Designing an antibody Fv against a GIY-YIG domain-containing protein

The target is a GIY-YIG domain-containing protein from the bacterial candidate phyla: MYYVYILFSKKDGNLYIGYTNDLKRRLREHKSGQSIATRNRLPLLLIHYESYLKWSDAKRREKFLKGGKGRAEFKIQLQDILRELGYKHL

The starting Fv, numbered sequentially along each chain, is: VH: EVQLVQSGAEVKKPGSSVKVSCKASGGSFRNNYISWVRQAPGQGLEWMGGILPIVDLPNYAQKFQGRVTITADESTSTAYMELSSLRSEDTAVYYCARSVKKGYFWYTDSWGQGTLVTVSS VL: NFMLTQPHSVSESPGKTVTISCTRSSGRINVNYMYWYQQRPGSAPTTVIYRNFELLSGVPDRFSGSIDSSSNSASLTISGLKTEDEADYYCQSPIHLFYPWVFGGGTKLTVL

A model of the two together, with the target as the first chain:
């Protein structure tokens, strides 16, 4: 099982999109500052995740969500949580 | 259909602890959010906290921070809520509730039957 | 944080329509999904409305939910009121990962 996930940074008001085969381990790594990409952006909040049976489908989804069309999708679909959190690019 | 079956009623003395269980049947346990909600006699519903088992990270209402512990056991599909340093005002019916994810949103589709906890000297 | 305020009680006759309000104290009502629960005497709550106005499976279509941005409130409406609708009703928002739930104070519906 492979996961695509979206984190919100309370420090900078922006998002991080990633993928993993072990969501629990990866979230611990982010929260403990072990990820170079997010160590300076703590605290982080998980706001969305998706699961896929195939690694390649998860990776394709992550790449899509990082692009312009994918950003447009989750801004609409996650509008409520993003407004509550003060996401700066709505 | 999903059922949430809670442990039986308990009578406790002030200063003690209580641990209520919530066993889920049907569906994927690890991907569902389990909340704990209490109701004092004649009062409204009060959220205590919840847990998403796949990430094993509980979230607590500030009122209960430091007194409540919420855990999940995937091997038995059971969530637990433990409330310590009990007072008479903790006398309530304690409910578990299951929330499921549909696309980008969550909703509560099931409630446990409730567990009466009575705190008296 | 915010509060959800409901009337303490409402009453109406069988066959009539009743509306239960739920007013958000701060922030806009439409930034979160609203949920509604029914609790009959001596029973656990059950979900009636999710996602502002969606009926849970098995809930009669005489139940409906709405959002009014001008009054910053949500409403539960029950038409064709039946005696079995006599219960306490709670609004609640939001359901997000790692976020506190806020319940309204509850409304006792009496069917006379």
């Amino acid at each position: 099982m492979y996961y695509v996930y979206i984190l919100f940074s309370k420090k900078d008001g922006n998002l991080y999109i990633g993928y993993t085969n072990d969501l629990k381990r990866r979230l611990r790594e982010h929260k403990s500052g072990q990820s170079i990409a997010t160590r300076n952006r703590l605290p982080l909040l998980l706001i969305h995740y998706e699961s896929y049976l195939k690694w390649s489908d998860a990776k394709r989804r992550e790449k899509f969500l990082k692009g312009g069309k994918g950003r447009a999708e989750f801004k609409i679909q996650l509008q409520d949580i993003l407004r509550e959190l003060g996401y700066k690019h709505l | 259909e999903v059922q949430l079956v809670q442990s039986g009623a308990e009578v406790k003395k002030p200063g003690s602890s209580v641990k209520v269980s919530c066993k889920a049947s049907g569906g994927s346990f690890r991907n569902n959010y389990i909340s704990w909600v209490r109701q004092a006699p004649g009062q409204g519903l009060e959220w205590m906290g919840g847990i998403l088992p796949i990430v094993d990270l509980p979230n607590y209402a500030q009122k209960f921070q430091g007194r409540v512990t919420i855990t999940a056991d995937e091997s038995t599909s059971t969530a637990y809520m433990e409330l310590s340093s009990l007072r008479s005002e903790d006398t309530a019916v304690y409910y578990c509730a299951r929330s499921v994810k549909k696309g980008y949103f969550w909703y509560t589709d099931s409630w446990g039957q409730g567990t009466l906890v009575t705190v008296s000297s | 944080n915010f509060m959800l305020t409901q009337p303490h009680s409402v009453s109406e006759s069988p066959g009539k329509t009743v509306t239960i309000s739920c007013t958000r104290s701060s922030g806009r009502i439409n930034v979160n999904y609203m949920y509604w629960y029914q609790q009959r005497p001596g029973s656990a709550p059950t979900t009636v409305i999710y996602r502002n106005f969606e009926l849970l499976s098995g809930v009669p279509d005489r139940f409906s939910g709405s959002i009014d941005s001008s009054s910053n409130s949500a409403s539960l409406t029950i038409s064709g009121l039946k005696t079995e609708d006599e219960a306490d009703y709670y609004c609640q928002s939001p359901i997000h990962l790692f976020y506190p739930w806020v319940f309204g104070g509850g409304t006792k519906l009496t069917v006379l």

All structures and changes in binding described here come from computation, not measurement.

The first design makes the swap VL H96Y in CDR-L3, where the histidine rests against target I81. Our model suggests that this greatly hinders recognition of the target, so the starting Fv remains the parent. The variant cannot be placed reliably, leaving no new contacts to inspect. One possibility is that the tyrosine hydroxyl is poorly accommodated in the nonpolar surroundings of target I81.

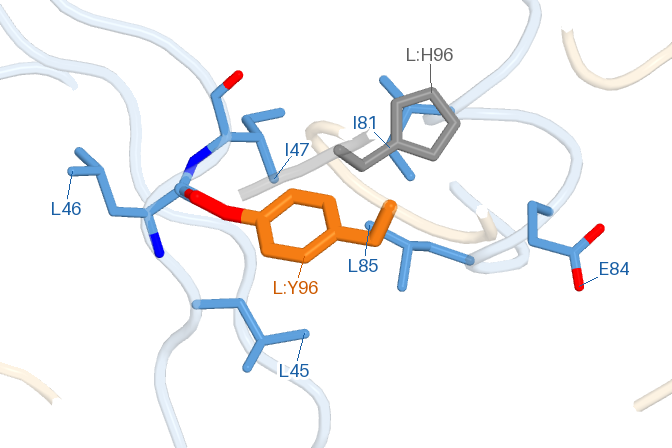
VL H96Y, with the old side chain in gray, the new one in orange, and target residues including L46, I81, E84 and L85 in blue. In every panel, a dashed line is a polar contact in that particular model; the description keeps to bonds found in a majority of the models.

The next design carries VH G103Y in CDR-H3, where the glycine only grazes target H48. Predicted binding drops sharply, and the parent stays. No dependable complex emerges to explain the loss. Glycine allows backbone shapes and tight spacing that other residues do not, and the loop may need that freedom.

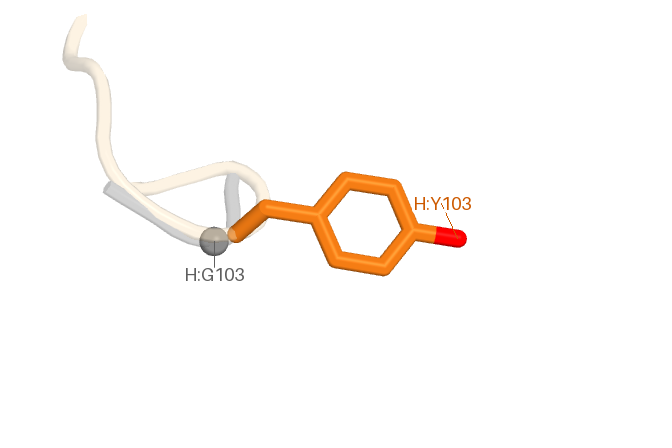
VH G103Y laid onto the parent's pose, with no target residue near enough to be drawn.

Two swaps come together in VH: N31H in CDR-H1 and L57I in CDR-H2. N31 makes a backbone hydrogen bond with target Y49, and L57 lies against target K31. The variant shows improved binding in the prediction and becomes the parent. VH H31 also hydrogen-bonds to target Y49, while VH I57 hardly reaches target K31. The imidazole may be a better partner for the tyrosine, but neither swap is tested alone, so the gain belongs to the pair.

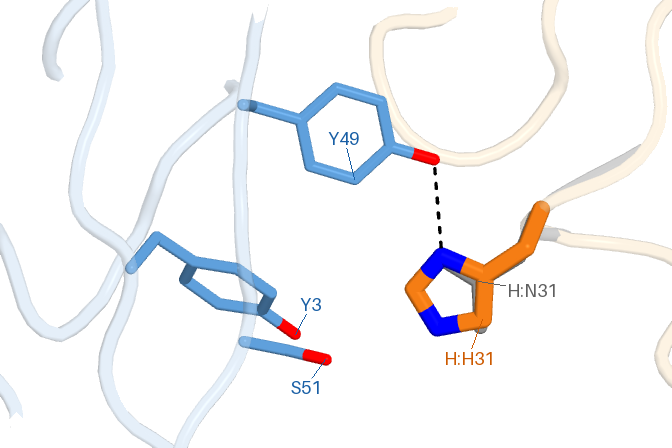
VH N31H with target Y3, Y49 and S51.

VL Y33N replaces a CDR-L1 tyrosine that has only marginal contact with target D80. Following this swap, the modelled complex is much more stable, and the design becomes the parent. The asparagine has no steady target contact of its own, but contacts change around it. VL N30 now meets target D80, VL L97 reaches target Y49, and VL Y99 reaches target I81. In exchange, VH D56 loses a salt bridge to target R28, VL V31 leaves target R83, and VL N32 loses its hydrogen bond to target E84. The benefit is probably indirect: removing a bulky ring may let the VL loops settle into a better position.

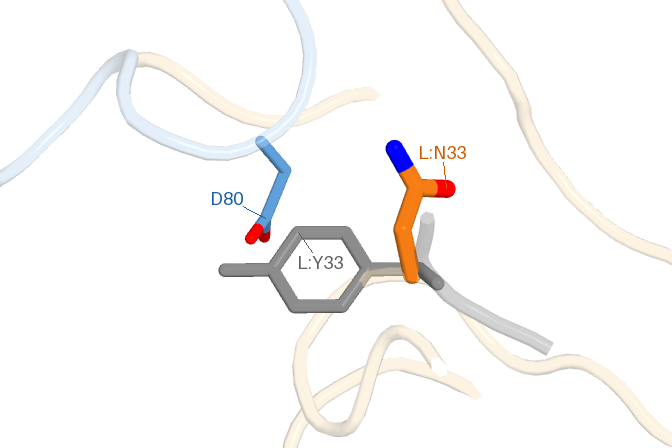
VL Y33N with target D80.

The next design combines VH Y104E with VL H96F. In CDR-H3, Y104 nestles among target H48, E73, F74, Q77 and L78 and hydrogen-bonds to target R61 and E73, while VL H96 touches target I81. Our model suggests that the pair strongly hinders recognition, and the parent is kept. The Fv shifts on the target, and VH E104 retains only target Q77. VL F96 contacts target D80, I81 and E84, but VH K101 loses its hydrogen bond to the target Y49 backbone, and VL N30 and L97 lose target D80 and L46, respectively. A likely cause is the replacement of a well-enclosed ring with a negative charge near target E73, though this design alone cannot separate the swaps.

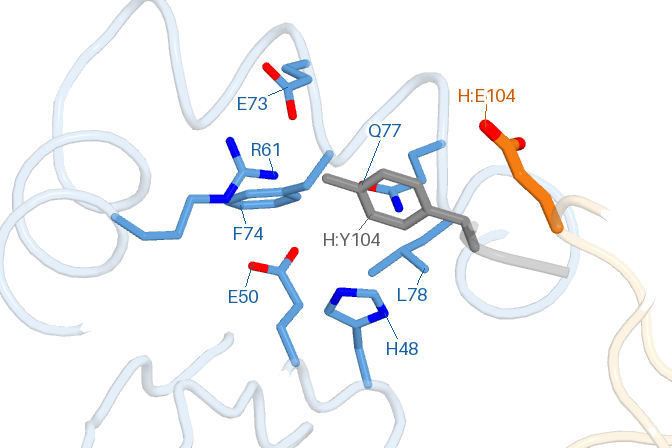
VH Y104E with target H48, E50, R61, E73, F74, Q77 and L78.

VL N32R changes a CDR-L1 asparagine that just brushes target D80. Computed binding stays about level, and the parent is unchanged. The arginine makes a backbone hydrogen bond with target D80 but no salt bridge. Its charge seems to go unused, even beside an acidic part of the target.

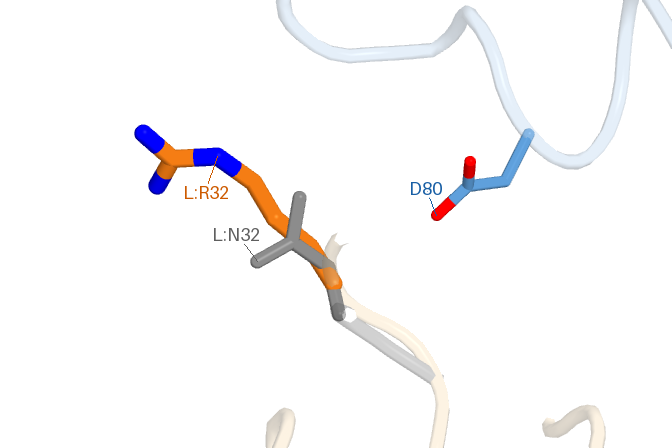
VL N32R with target D80.

In the same loop, VL N30T alters a residue that sits against target D80. The variant shows greatly reduced binding in the model and is set aside. Threonine keeps only a faint contact with that aspartate. VL V31 regains target R83 and VL N32 regains its hydrogen bond to target E84, while VL L97 and Y99 lose target Y49 and I81. This undoes much of the rearrangement that accompanied Y33N, suggesting that asparagine supports that arrangement in a way the β-branched threonine cannot.

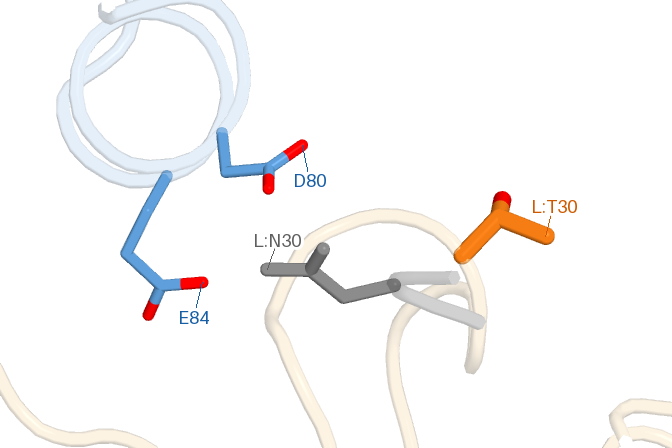
VL N30T with target D80 and E84.

VH I54V and VH Y104D are made together. I54, in CDR-H2, contacts target Y3 and Y49, and Y104 occupies its site among target H48, R61, E73, F74, Q77 and L78. Following these swaps, the complex is predicted to be far less stable, so the parent stays. The model finds no trustworthy placement for the variant. Aspartate is short and acidic, and probably cannot stand in for the tyrosine any more than glutamate can, although the valine's share is not isolated.

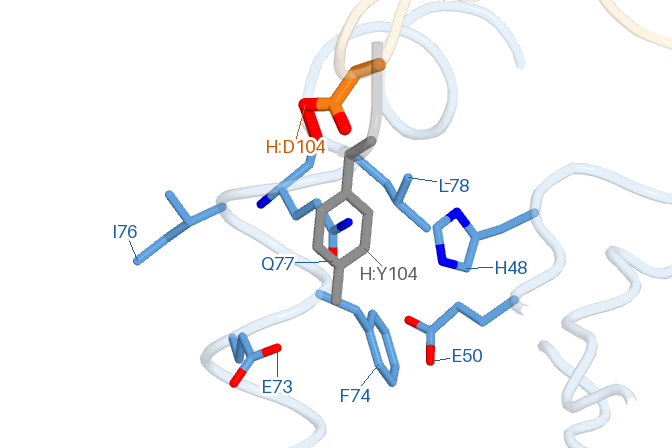
VH Y104D with target residues including H48, E73, F74, Q77 and L78.

VH D56P replaces a CDR-H2 aspartate that lies against target K24 and forms a salt bridge with it. Our model suggests that the swap severely hinders recognition, and it is not carried forward. Proline still touches the lysine but cannot pair with its charge. VH V55 also loses target L23, and VL L97 loses target Y49. The missing salt bridge is a plausible cause, and proline's rigid backbone may disturb the loop as well.

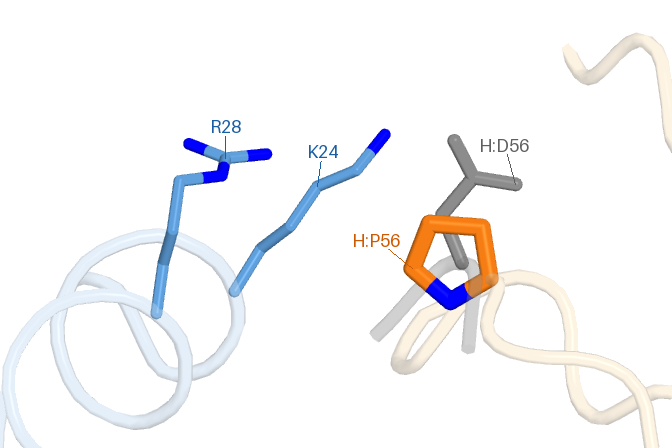
VH D56P with target K24 and R28.

Another design pairs VH I54V with VL F98T. VH I54 contacts target Y3 and Y49, and F98, in CDR-L3, covers target L45 and L46 on a strand. Predicted binding stays roughly level, and the parent is retained. The valine keeps target Y3 but not Y49, and the threonine still touches both leucines. VH H31 moves its hydrogen bond from target Y49 to Y3, VH W106 picks up target Y49, VL R28 reaches target R83, and VL Y99 leaves target L85. Smaller side chains appear tolerable here, at least together, perhaps because neighbours compensate. This also points to Y104D as the main liability in its earlier pairing with I54V.

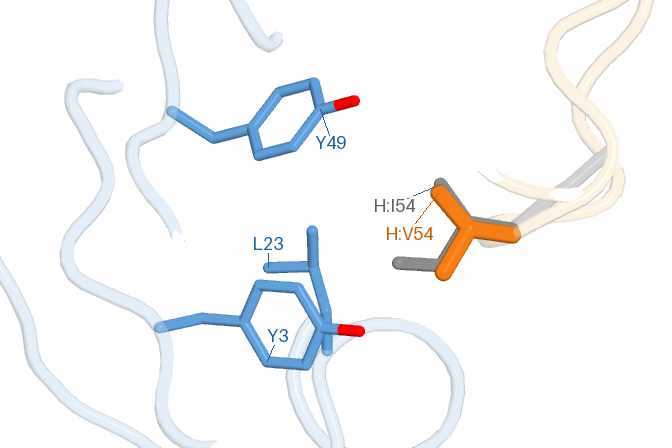
VH I54V with target Y3, L23 and Y49.

VL Y99W changes the CDR-L3 tyrosine that lies along target I81, E84 and L85, all helical residues. The variant shows much weaker predicted binding, and the parent stands. Its position on the target is too uncertain to reveal contacts. The broader indole may not fit where the tyrosine ring does, and it also lacks the hydroxyl.

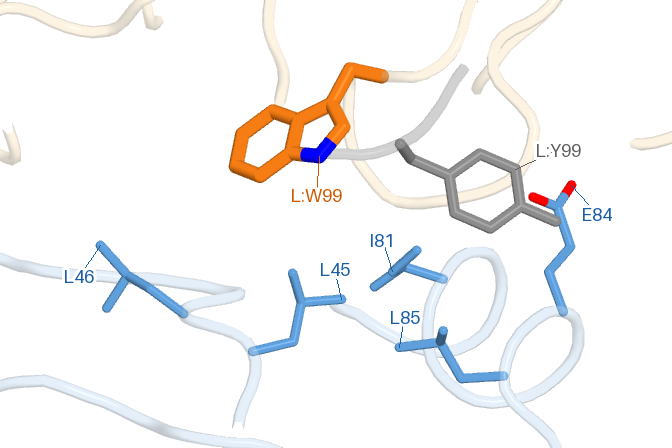
VL Y99W laid onto the parent's pose, with target L45, L46, I81, E84 and L85.

The next design joins VH L52I with VL N30D. VH L52 leans on target Y49, and VL N30 on target D80. Following these swaps, the computed complex is much less stable, and neither is kept. Both new residues nearly lose touch with those partners. CDR-H2 rearranges: I54 trades target Y3 for L23, V55 trades target L23 for L46, and D56 gains a salt bridge to target R28. VH Y104 also loses its packing against target E73. Repulsion between VL D30 and target D80 is plausible, as is a poorer fit of the β-branched isoleucine, and either or both could be responsible.

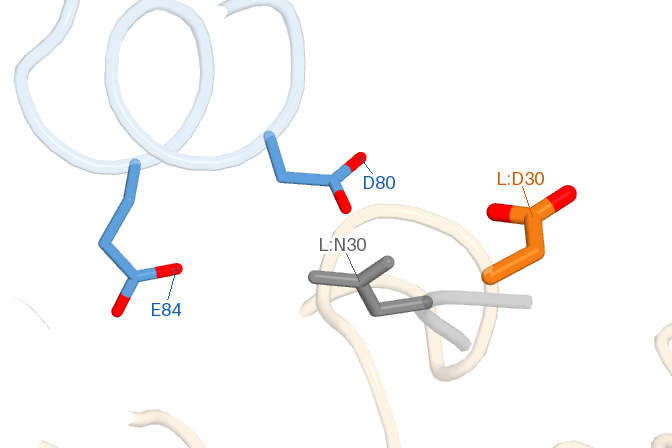
VL N30D with target D80 and E84.

VH D56W returns to the aspartate that pairs with target K24. Our model suggests that tryptophan here greatly impairs recognition, so the parent is unchanged. No reliable binding arrangement is found. Like proline, tryptophan removes the negative charge facing the lysine, which supports a role for the salt bridge, and its bulk may add to the cost.

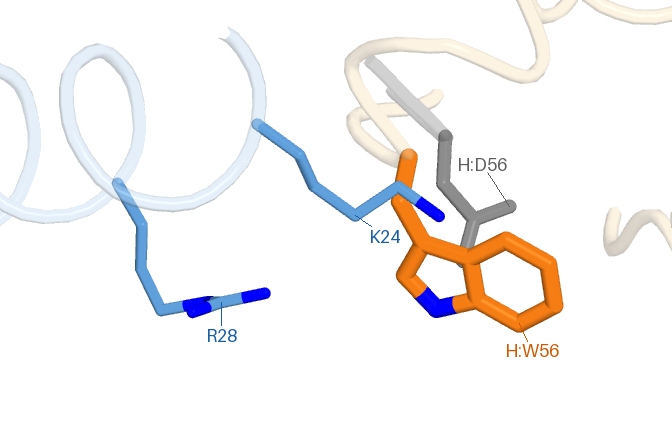
VH D56W with target K24 and R28.

VL H96F is now made alone, replacing the histidine next to target I81. Predicted binding rises, and this design becomes the parent. The phenylalanine spreads across target D80, I81 and E84. VL N30 gains a hydrogen bond to target E84 and VL R28 contacts target R83, while VL Y99 gives up target I81. A nonpolar ring seems to suit this helical surface, and the contrast with tyrosine implicates the hydroxyl more than the ring. The result also makes VH Y104E the likely source of the loss when those two swaps were combined.

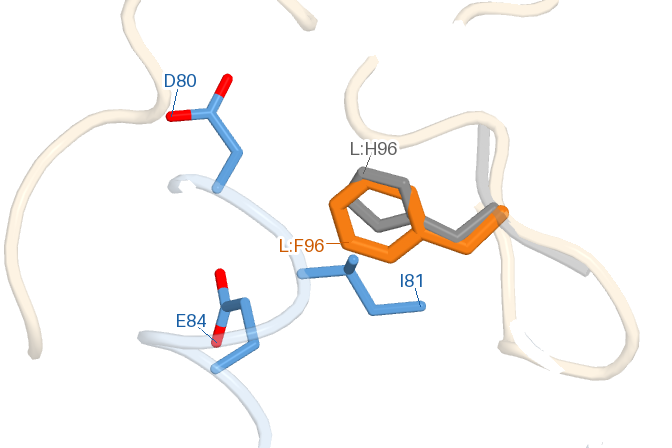
VL H96F with target D80, I81 and E84.

VH D56Y is then combined with VL F96D. VH D56 holds the salt bridge to target K24, and VL F96 covers target D80, I81 and E84. The variant shows greatly reduced binding in the model, and the parent stays. It cannot be positioned with any certainty, so contacts offer no explanation. Both swaps are chemically suspect: one removes a charge pair, and the other replaces a nonpolar ring with an acid beside target D80 and E84.

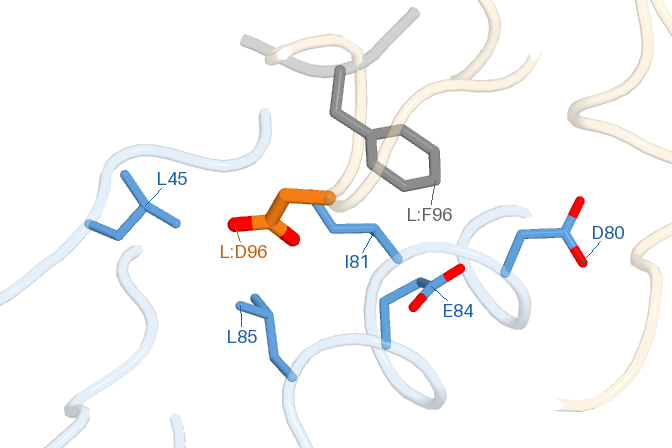
VL F96D laid onto the parent's pose, with target L45, D80, I81, E84 and L85.

The best design carries VH N31H and L57I with VL Y33N and H96F. It is predicted to bind far better than the starting Fv, and its interface is modelled with confidence.

Its sequence is: VH: EVQLVQSGAEVKKPGSSVKVSCKASGGSFRHNYISWVRQAPGQGLEWMGGILPIVDIPNYAQKFQGRVTITADESTSTAYMELSSLRSEDTAVYYCARSVKKGYFWYTDSWGQGTLVTVSS VL: NFMLTQPHSVSESPGKTVTISCTRSSGRINVNNMYWYQQRPGSAPTTVIYRNFELLSGVPDRFSGSIDSSSNSASLTISGLKTEDEADYYCQSPIFLFYPWVFGGGTKLTVL

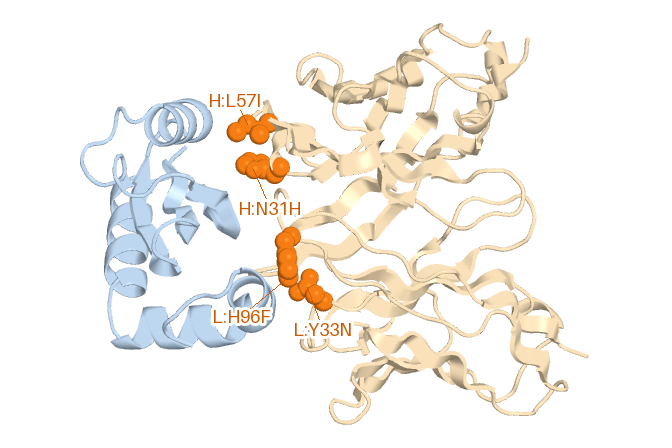
The whole final complex, with the target in pale blue, the Fv in pale orange, and the side chains that differ from the start as orange spheres.

In VH, the predictions favor tyrosine at 104, where it fits among target H48, F74, Q77 and L78 and hydrogen-bonds to target R61 and E73, and aspartate at 56, opposite target K24. They also favor keeping glycine at VH 103. In the best design, target Y49 is surrounded by VH H31, L52, K101 and W106, while the aliphatic VH I54 and V55 cover target Y3, L23 and L27.

In VL, the predictions favor phenylalanine at 96 and tyrosine at 99 against the helical stretch from target D80 to E84, with asparagine at VL 30 as a neutral polar partner for those acids and the smaller asparagine in place of tyrosine at VL 33. There appears to be some latitude at VL 32, and at VH 54 and VL 98 when changed together. The models argue against acids at VH 104, VL 30 and VL 96, though each was tried only alongside another swap. Single swaps argue more directly against removing the charge at VH 56, or placing tyrosine at VH 103 or VL 96, threonine at VL 30, or tryptophan at VL 99.